# Tracing nanobody substitutions against a stress responsive alpha-beta barrel protein

The target surface in this study was mostly helical, with a tryptophan from a strand alongside. It mixed nonpolar alanines, valines and a leucine with glutamines and a few charged residues. It belonged to a stress responsive alpha-beta barrel domain protein from Gammaproteobacteria, and the binder was a nanobody (VHH) of 116 residues.

Target sequence: MIKGAVKRNMILHIVLFTFKKPYNWSSPVALEAEEITRNHPLHISEIRGWVCGRNVADRAVAADFVVLGMFDSQQDVAAYLVHDNHQVGVEKWKAIAEWNVVDIDLNSDLSHAYGLLQSLGIK

Starting nanobody: QLQLVESGGGLVQAGGSLRLSCTASGSPYLEGWFRQGPGKEREFVAYIWVGSGDTYYADSVKGRFTISRDNAKNTLYLQMNSLKSEDTAVYYCAAIEQGGGDPLVWGKGTRVTVSS

Structure prediction before any mutation:
Amino acid sequence: MIKGAVKRNMILHIVLFTFKKPYNWSSPVALEAEEITRNHPLHISEIRGWVCGRNVADRAVAADFVVLGMFDSQQDVAAYLVHDNHQVGVEKWKAIAEWNVVDIDLNSDLSHAYGLLQSLGIK
Amino acid sequence: QLQLVESGGGLVQAGGSLRLSCTASGSPYLEGWFRQGPGKEREFVAYIWVGSGDTYYADSVKGRFTISRDNAKNTLYLQMNSLKSEDTAVYYCAAIEQGGGDPLVWGKGTRVTVSS
């Protein structure tokens, strides 16, 4: 098998954060956690694409913050997860929020994935 | 809280084999081995995704080391074959637990010395 044909799947990593009481975007620790997370691509070379945003929905079911990360493989997601810079962000967020994660394997939906990547501005 | 206990380190001659074990006290979803040689930074050795069983290896150990897991014993293994002097290091088990956020938890390490 040629190395390029080895099982490596492009991954869209999605995280939704919800603040614990009494934290919100007025909390200095929330601003710090956001800044650290937005800066992960400066320190973690495995990150191919990165978008973060605060929730604008006025709904009880809405999360407060979202991270979208693009990686070349599950190995690169694992490297990101264990990276010291990511772990600093984890410690900050764990104190103030809970989160849910979805990792999407884009290789099975390549034509759909190109449209999604273009709409997210990932280069 | 997730806790990790390594065992299996020791002195082995070059070309020999050794198996490291790491028993977890929680429910990890990503587990791995790292190592730190004398005067070096800690480096990745191998990962396993607990659910799928998919594994990943550093290039320096591919073909010589095998990571595996006994889910019933909640124990991670690193089978190290064809050992070289450059494999001398403290080996650390590391894991991320399900359901509690993503803090990386480290074991205390187990020393492996490969003598010529």
């Amino acid at each position: 098998m040629i190395k390029g044909a080895v099982k490596r799947n492009m991954i869209l990593h999605i995280v939704l954060f919800t603040f614990k009481k009494p934290y919100n975007w007025s909390s200095p620790v929330a601003l710090e956690a956001e800044e650290i997370t937005r800066n992960h691509p400066l320190h973690i070379s495995e990150i191919r694409g990165w978008v973060c945003g605060r929730n604008v929905a006025d709904r009880a079911v809405a999360a407060d913050f979202v991270v979208l990360g693009m990686f070349d493989s599950q190995q690169d997601v694992a490297a990101y997860l264990v990276h010291d810079n990511h772990q600093v962000g984890v410690e900050k967020w764990k104190a103030i929020a809970e989160w849910n994660v979805v990792d999407i394997d884009l290789n099975s939906d390549l034509s759909h994935a190109y449209g999604l990547l273009q709409s997210l501005g990932i280069k | 809280q997730l806790q990790l206990v390594e065992s299996g380190g020791g002195l082995v001659q070059a070309g020999g084999s050794l198996r490291l074990s790491c028993t977890a006290s929680g429910s990890p979803y990503l587990e791995g081995w790292f190592r730190q040689g004398p005067g070096k930074e800690r480096e990745f050795v191998a990962y396993i995704w607990v659910g799928s069983g998919d594994t990943y290896y550093a290039d320096s150990v591919k073909g010589r080391f095998t990571i595996s897991r006994d889910n019933a014993k909640n124990t991670l293994y690193l089978q190290m074959n064809s050992l070289k002097s450059e494999d001398t290091a403290v080996y650390y088990c590391a894991a991320i637990e399900q359901g509690g956020g993503d803090p990386l938890v480290w074991g205390k390490g187990t020393r492996v010395t490969v003598s010529s």

Every verdict on binding came from a prediction of the interface, so structures and outcomes alike were computed rather than measured. Numbering ran sequentially along each chain, without an antibody scheme. A script chose each substitution and applied it to the parent sequence, meaning the best nanobody so far. At the start, the model could not place the nanobody on the target with confidence.

## Trial 1: Gly101His

Per the model, Gly101His probably left recognition of the target about the same. It put a polar ring into the glycine-rich stretch of CDR3, the nanobody's third binding loop. Neither version had a reliable placement, so there were no contacts to compare, and glycine stayed.

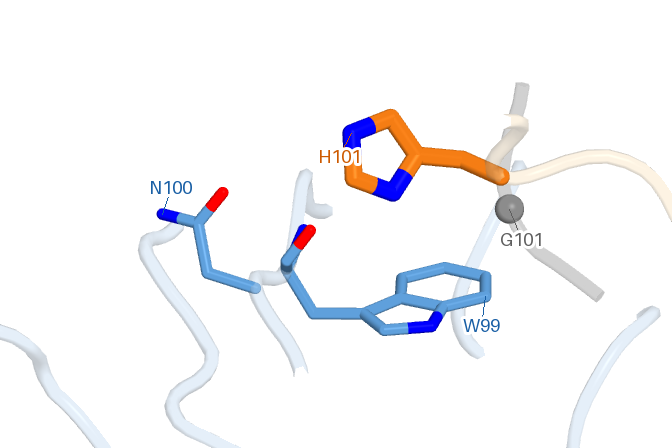
Gly101His is shown with the old residue in gray, the new side chain in orange and target residues Trp99 and Asn100 in blue. Dashes in these pictures mark polar contacts in a single prediction; the description keeps to bonds found in a majority of the models.

## Trial 2: Tyr47His

Predicted affinity following Tyr47His turned out lower. At the start of the binder's CDR2, a large aromatic side chain gave way to a smaller, more polar ring. With both placements uncertain, contacts could not explain the decline. The substitution was dropped.

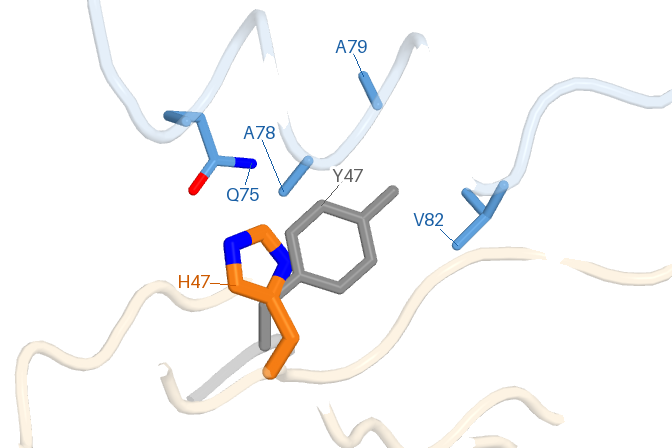
Tyr47His is shown with target residues Gln75, Ala78, Ala79 and Val82.

## Trial 3: Gly101Leu

Gly101Leu amounted to a predicted setback and was discarded. Again, neither version docked convincingly. Since histidine had been tolerated here, size alone seemed an unlikely cause, although leucine's branched shape or nonpolar character may have mattered.

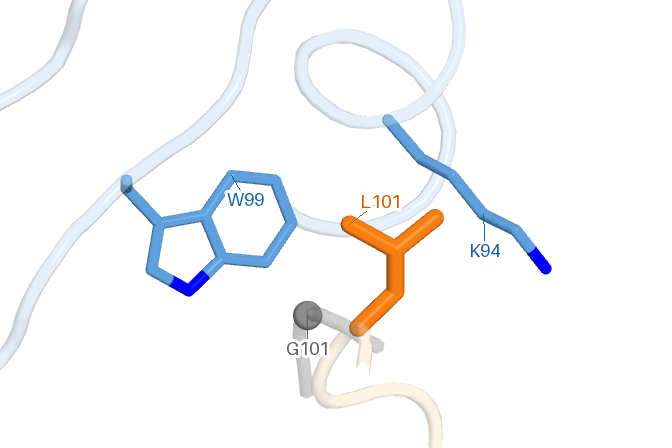
Gly101Leu is shown with target residues Lys94 and Trp99.

## Trial 4: Ile96Tyr

The Ile96Tyr variant was predicted to bind less tightly than the parent sequence. Near the base of CDR3, a compact aliphatic side chain became a longer aromatic one bearing a hydroxyl. No dependable contacts were available to show why this hurt, and isoleucine was retained.

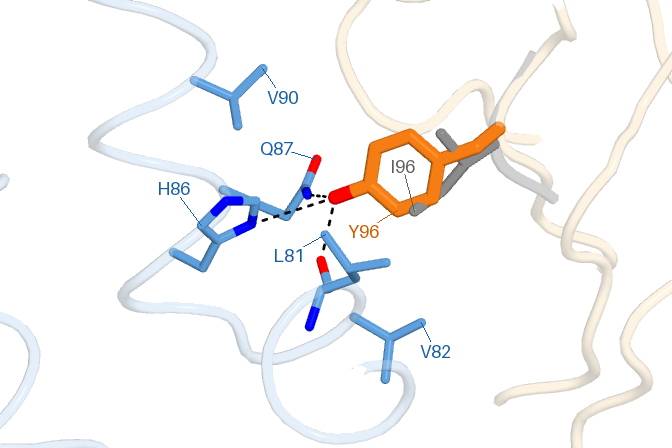
Ile96Tyr is shown with target residues Leu81, Val82, His86, Gln87 and Val90.

## Trial 5: Gly100Glu

According to the model, Gly100Glu probably made little difference to recognition of the target. Glutamate brought a negative charge to CDR3, but the nanobody's position was unresolved before and after, so no salt bridge could be claimed. The parent sequence stayed as it was.

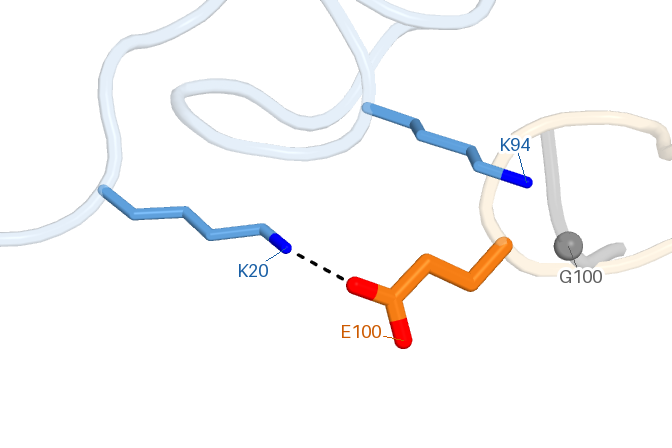
Gly100Glu is shown with target residues Lys20 and Lys94.

## Trial 6: Tyr47Leu

Computed affinity after Tyr47Leu came out higher. Where the tyrosine version had lacked a clear placement, the nanobody now settled with Leu47 against target Ala78 and Val82.

Residues four apart lie on the same face of a helix, and these offered a small nonpolar patch. Because histidine had fared worse at position 47, simply shrinking the tyrosine did not appear sufficient. Leucine's aliphatic surface probably matched the target's methyl groups better than either ring did. Tyr47Leu entered the parent sequence.

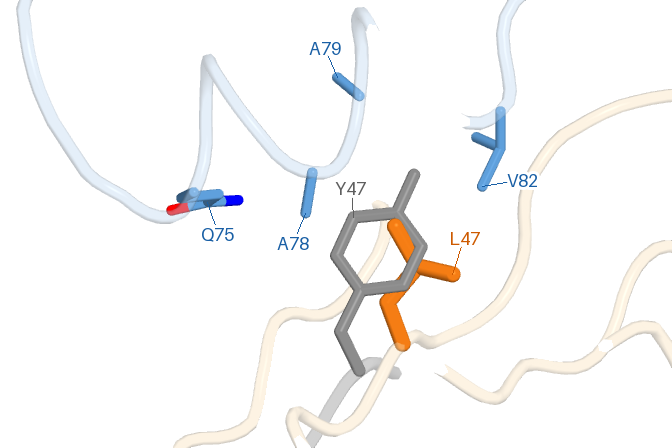
Tyr47Leu is shown with target residues Gln75, Ala78, Ala79 and Val82.

## Trial 7: Leu104Tyr

The prediction for Leu104Tyr was a large setback. Late in CDR3, binder Leu104 had rested against target Val82 and Gln87, with a backbone hydrogen bond to Gln87. With tyrosine, the model lost confidence in the docking. The longer ring may have fitted poorly where the backbone needed to approach closely. Leucine was kept.

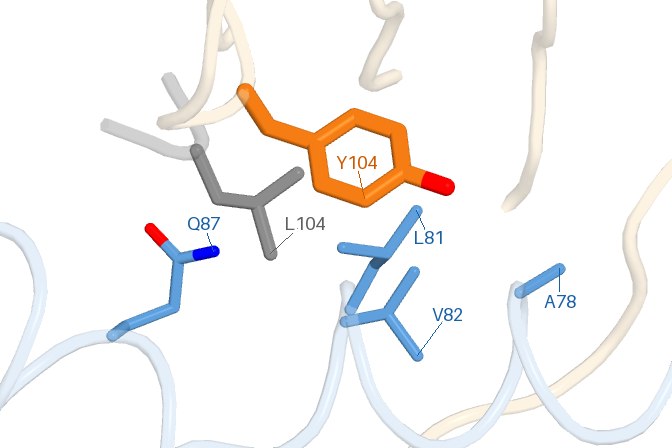
Leu104Tyr is shown with target residues Ala78, Leu81, Val82 and Gln87.

## Trial 8: Tyr56Ile

The modelled complex with Tyr56Ile held together less tightly than that of the parent sequence. At the far end of CDR2, binder Tyr56 had lain against target Gln75 and hydrogen-bonded to its backbone. Isoleucine lacks both the ring and the hydroxyl, either of which could have mattered. The variant had no reliable placement and was set aside.

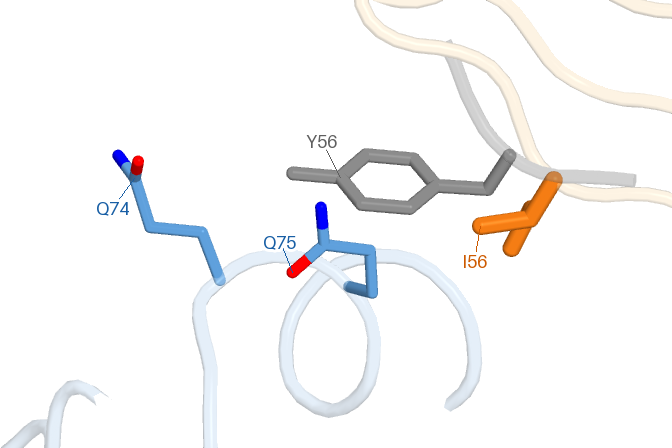
Tyr56Ile is shown with target residues Gln74 and Gln75.

## Trial 9: Tyr56Leu

Per the model, Tyr56Leu probably impaired recognition of the target severely. The defined contact with target Gln75 again gave way to uncertain docking, and tyrosine stayed. The exchange that had helped at binder position 47 thus hurt at 56, perhaps because a flat ring with a polar tip better suited a glutamine neighbor. Contacts did not explain why leucine fared worse than isoleucine.

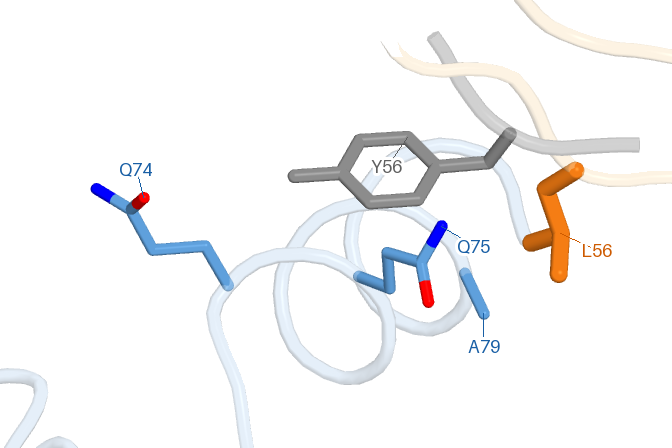
Tyr56Leu is shown with target residues Gln74, Gln75 and Ala79.

## Trial 10: Leu104Thr

Predicted affinity following Leu104Thr was far lower, and the substitution was rejected. Leucine's contacts with target Val82 and Gln87 were replaced by no trustworthy arrangement. Threonine is shorter, polar and branched next to the backbone. Together with the tyrosine result, this suggested that the site favored a medium-sized nonpolar side chain.

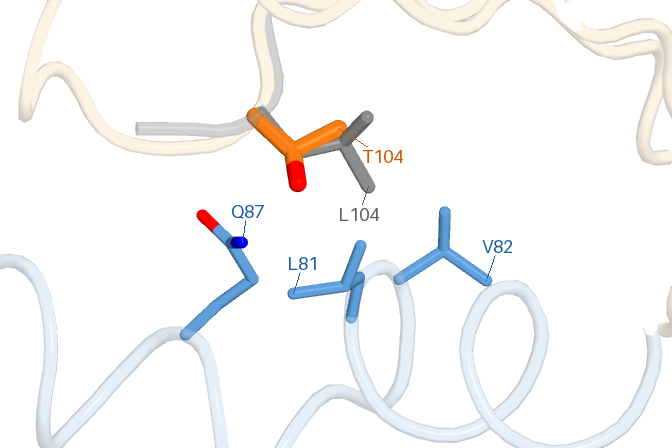
Leu104Thr is laid onto the parent sequence's pose, with target residues Leu81, Val82 and Gln87.

## Trial 11: Gly100Val

In the computed comparison, Gly100Val was a setback. Binder Gly100 had made a backbone hydrogen bond to target Trp99, whereas the valine variant could not be positioned reliably. Valine's branching may have restricted the loop's shape. Glutamate had been tolerated here, though in an earlier parent sequence, so a strict need for glycine was not established. Glycine remained.

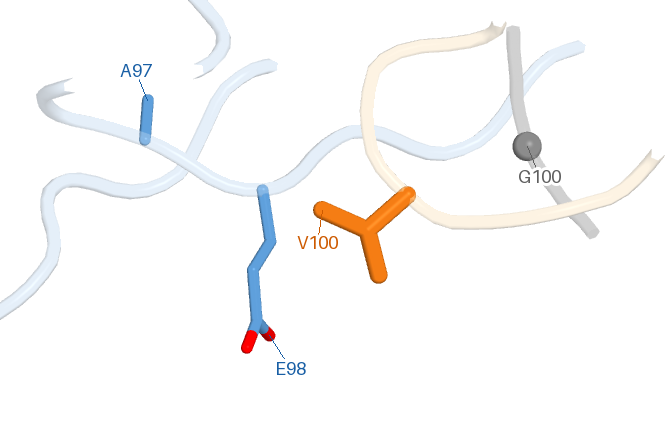
Gly100Val is laid onto the parent sequence's pose, with target residues Ala97 and Glu98.

## Trial 12: Leu30Gly

The Leu30Gly variant was expected to bind far less tightly than the parent sequence. From CDR1, Leu30 had covered target Ala78, Leu81 and Val82, sharing the nonpolar helix face with binder Leu47. Without that side chain, the docking became uncertain. Lost hydrophobic packing was the simplest explanation, although glycine may also have loosened the loop. Leucine was retained.

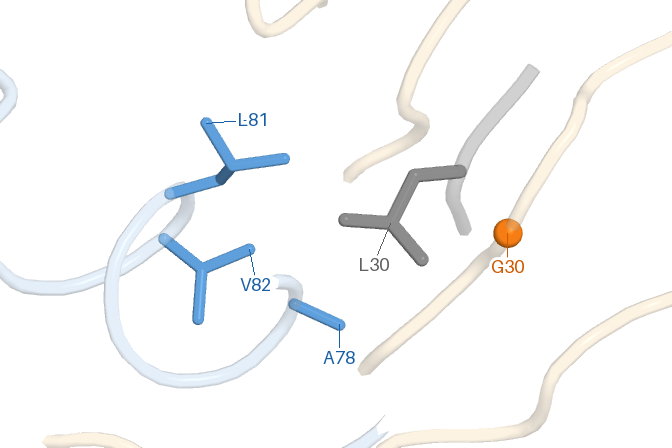
Leu30Gly is shown with target residues Ala78, Leu81 and Val82.

## Trial 13: Pro103Val

By the model's account, Pro103Val probably enhanced recognition of the target greatly. Both proline and valine leaned against target Lys94, so the informative changes lay elsewhere. Neighboring binder Asp102 gained a backbone hydrogen bond to target Gln87, packing against Val90 and a hydrogen bond to Trp99.

Proline's ring constrains the backbone, and removing it plausibly let CDR3 settle more closely while valine preserved a nonpolar contact. Meanwhile, binder Tyr56 lost its hydrogen bond to the backbone of target Gln75, suggesting that this bond was dispensable in the new arrangement. Pro103Val joined Tyr47Leu in the parent sequence.

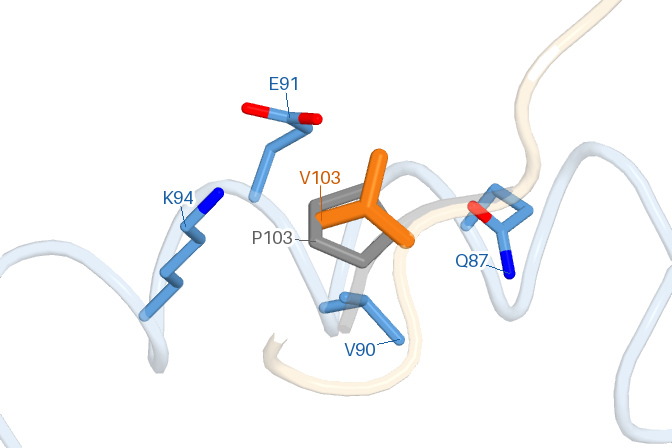
Pro103Val is shown with target residues Gln87, Val90, Glu91 and Lys94.

## Trial 14: Gly101Ala

Modelled affinity following Gly101Ala turned out essentially unchanged. Binder Gly101 had only grazed target Val90 and Trp99, while alanine sat against Trp99. An added contact therefore did not guarantee a gain, and alanine was not carried forward.

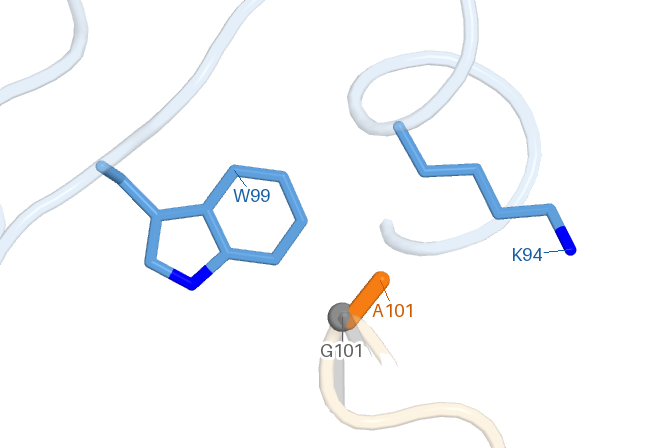
Gly101Ala is shown with target residues Lys94 and Trp99.

## Trial 15: Asp102Ile

Asp102Ile came out as a major predicted setback. Binder Asp102 had nestled against target Val90 and Trp99, hydrogen-bonding to Trp99 and, through its backbone, to Gln87. The isoleucine variant had no convincing placement. A carboxylate can accept a hydrogen bond from tryptophan's ring NH, which isoleucine's side chain cannot, and the branched replacement may also have disturbed the loop. Aspartate stayed.

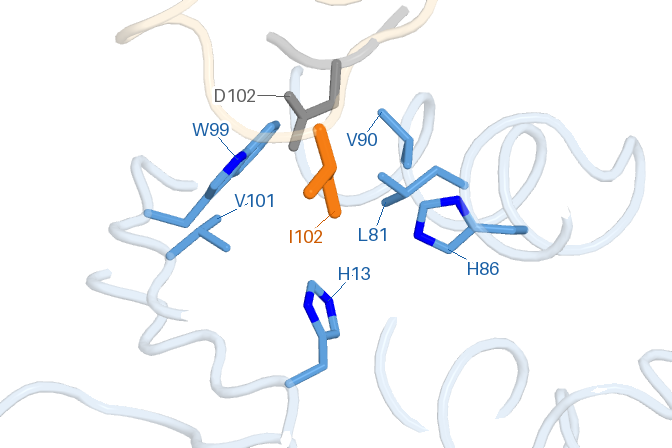
Asp102Ile is shown with target residues His13, Leu81, His86, Val90, Trp99 and Val101.

## Trial 16: Thr55Ser

The Thr55Ser variant was predicted to bind more tightly than the parent sequence. In CDR2, Thr55 had just brushed target Gln75, and serine, smaller by a methyl group, made no consistent target contact. Binder Tyr56 also stopped touching target Ala79. These losses did not explain the gain, which may have been an indirect effect on loop shape. Thr55Ser was adopted.

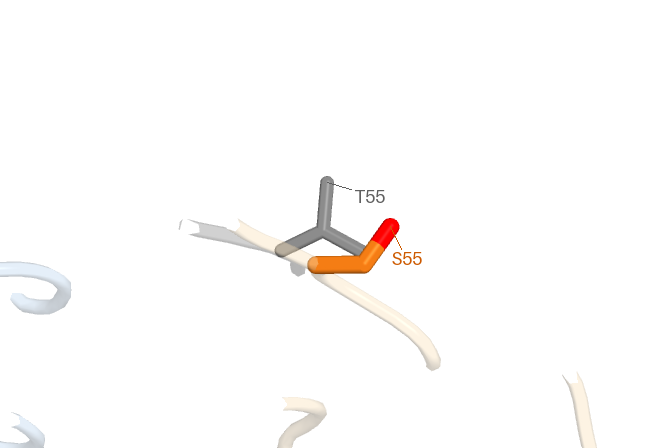
Thr55Ser is shown with no target residue close enough to be drawn.

## The design with Tyr47Leu/Thr55Ser/Pro103Val

The best design overall carried Tyr47Leu/Thr55Ser/Pro103Val. Its predicted binding was far better than that of the starting nanobody, and its interface was modelled with confidence.

Final nanobody: QLQLVESGGGLVQAGGSLRLSCTASGSPYLEGWFRQGPGKEREFVALIWVGSGDSYYADSVKGRFTISRDNAKNTLYLQMNSLKSEDTAVYYCAAIEQGGGDVLVWGKGTRVTVSS

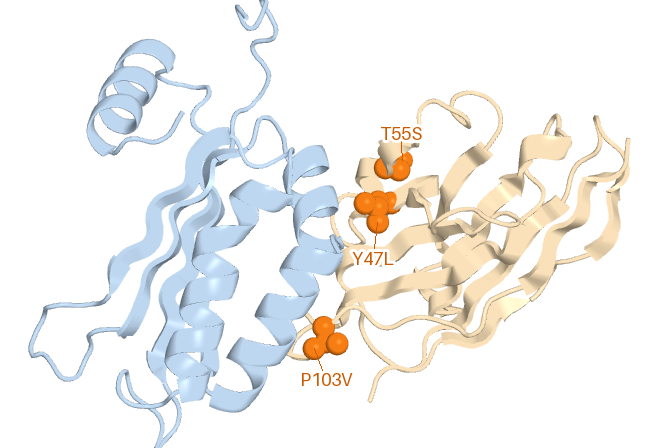
The whole final complex is shown with the target in pale blue, the binder in pale orange and the Tyr47Leu/Thr55Ser/Pro103Val side chains as orange spheres.

## What this target wanted from a binder

The predictions favored nonpolar cover over target Ala78, Leu81 and Val82, supplied by leucines at binder positions 30, 47 and 104. Binder Phe34 added contact with target Val82, and binder Ile96 with Leu81. Binder Trp49 lay against target Val77, Ala78 and Leu81 and hydrogen-bonded to the backbone of Gln74, although neither it nor Phe34 was varied. Beside target Gln75, binder position 56 did better with tyrosine than with either aliphatic replacement.

Around target Gln87, Val90, Lys94 and Trp99, the predictions favored a CDR3 that combined packing with hydrogen bonds. That meant aspartate at 102, valine in place of proline at 103, and backbone bonds from 102 and 104 to target Gln87. Nothing tried improved on the binder's glycines at 100 and 101, and serine was preferred at 55 for reasons that remained unclear.

The binder changes to avoid, on these predictions, were removing the side chain at 30, placing histidine or tyrosine at 47, using tyrosine at 96, and using tyrosine or threonine at 104. Branched nonpolar replacements were also disfavored at 56, 100, 101 and 102, so the value of a hydrophobic side chain appeared to depend on the surface it faced and the loop that carried it.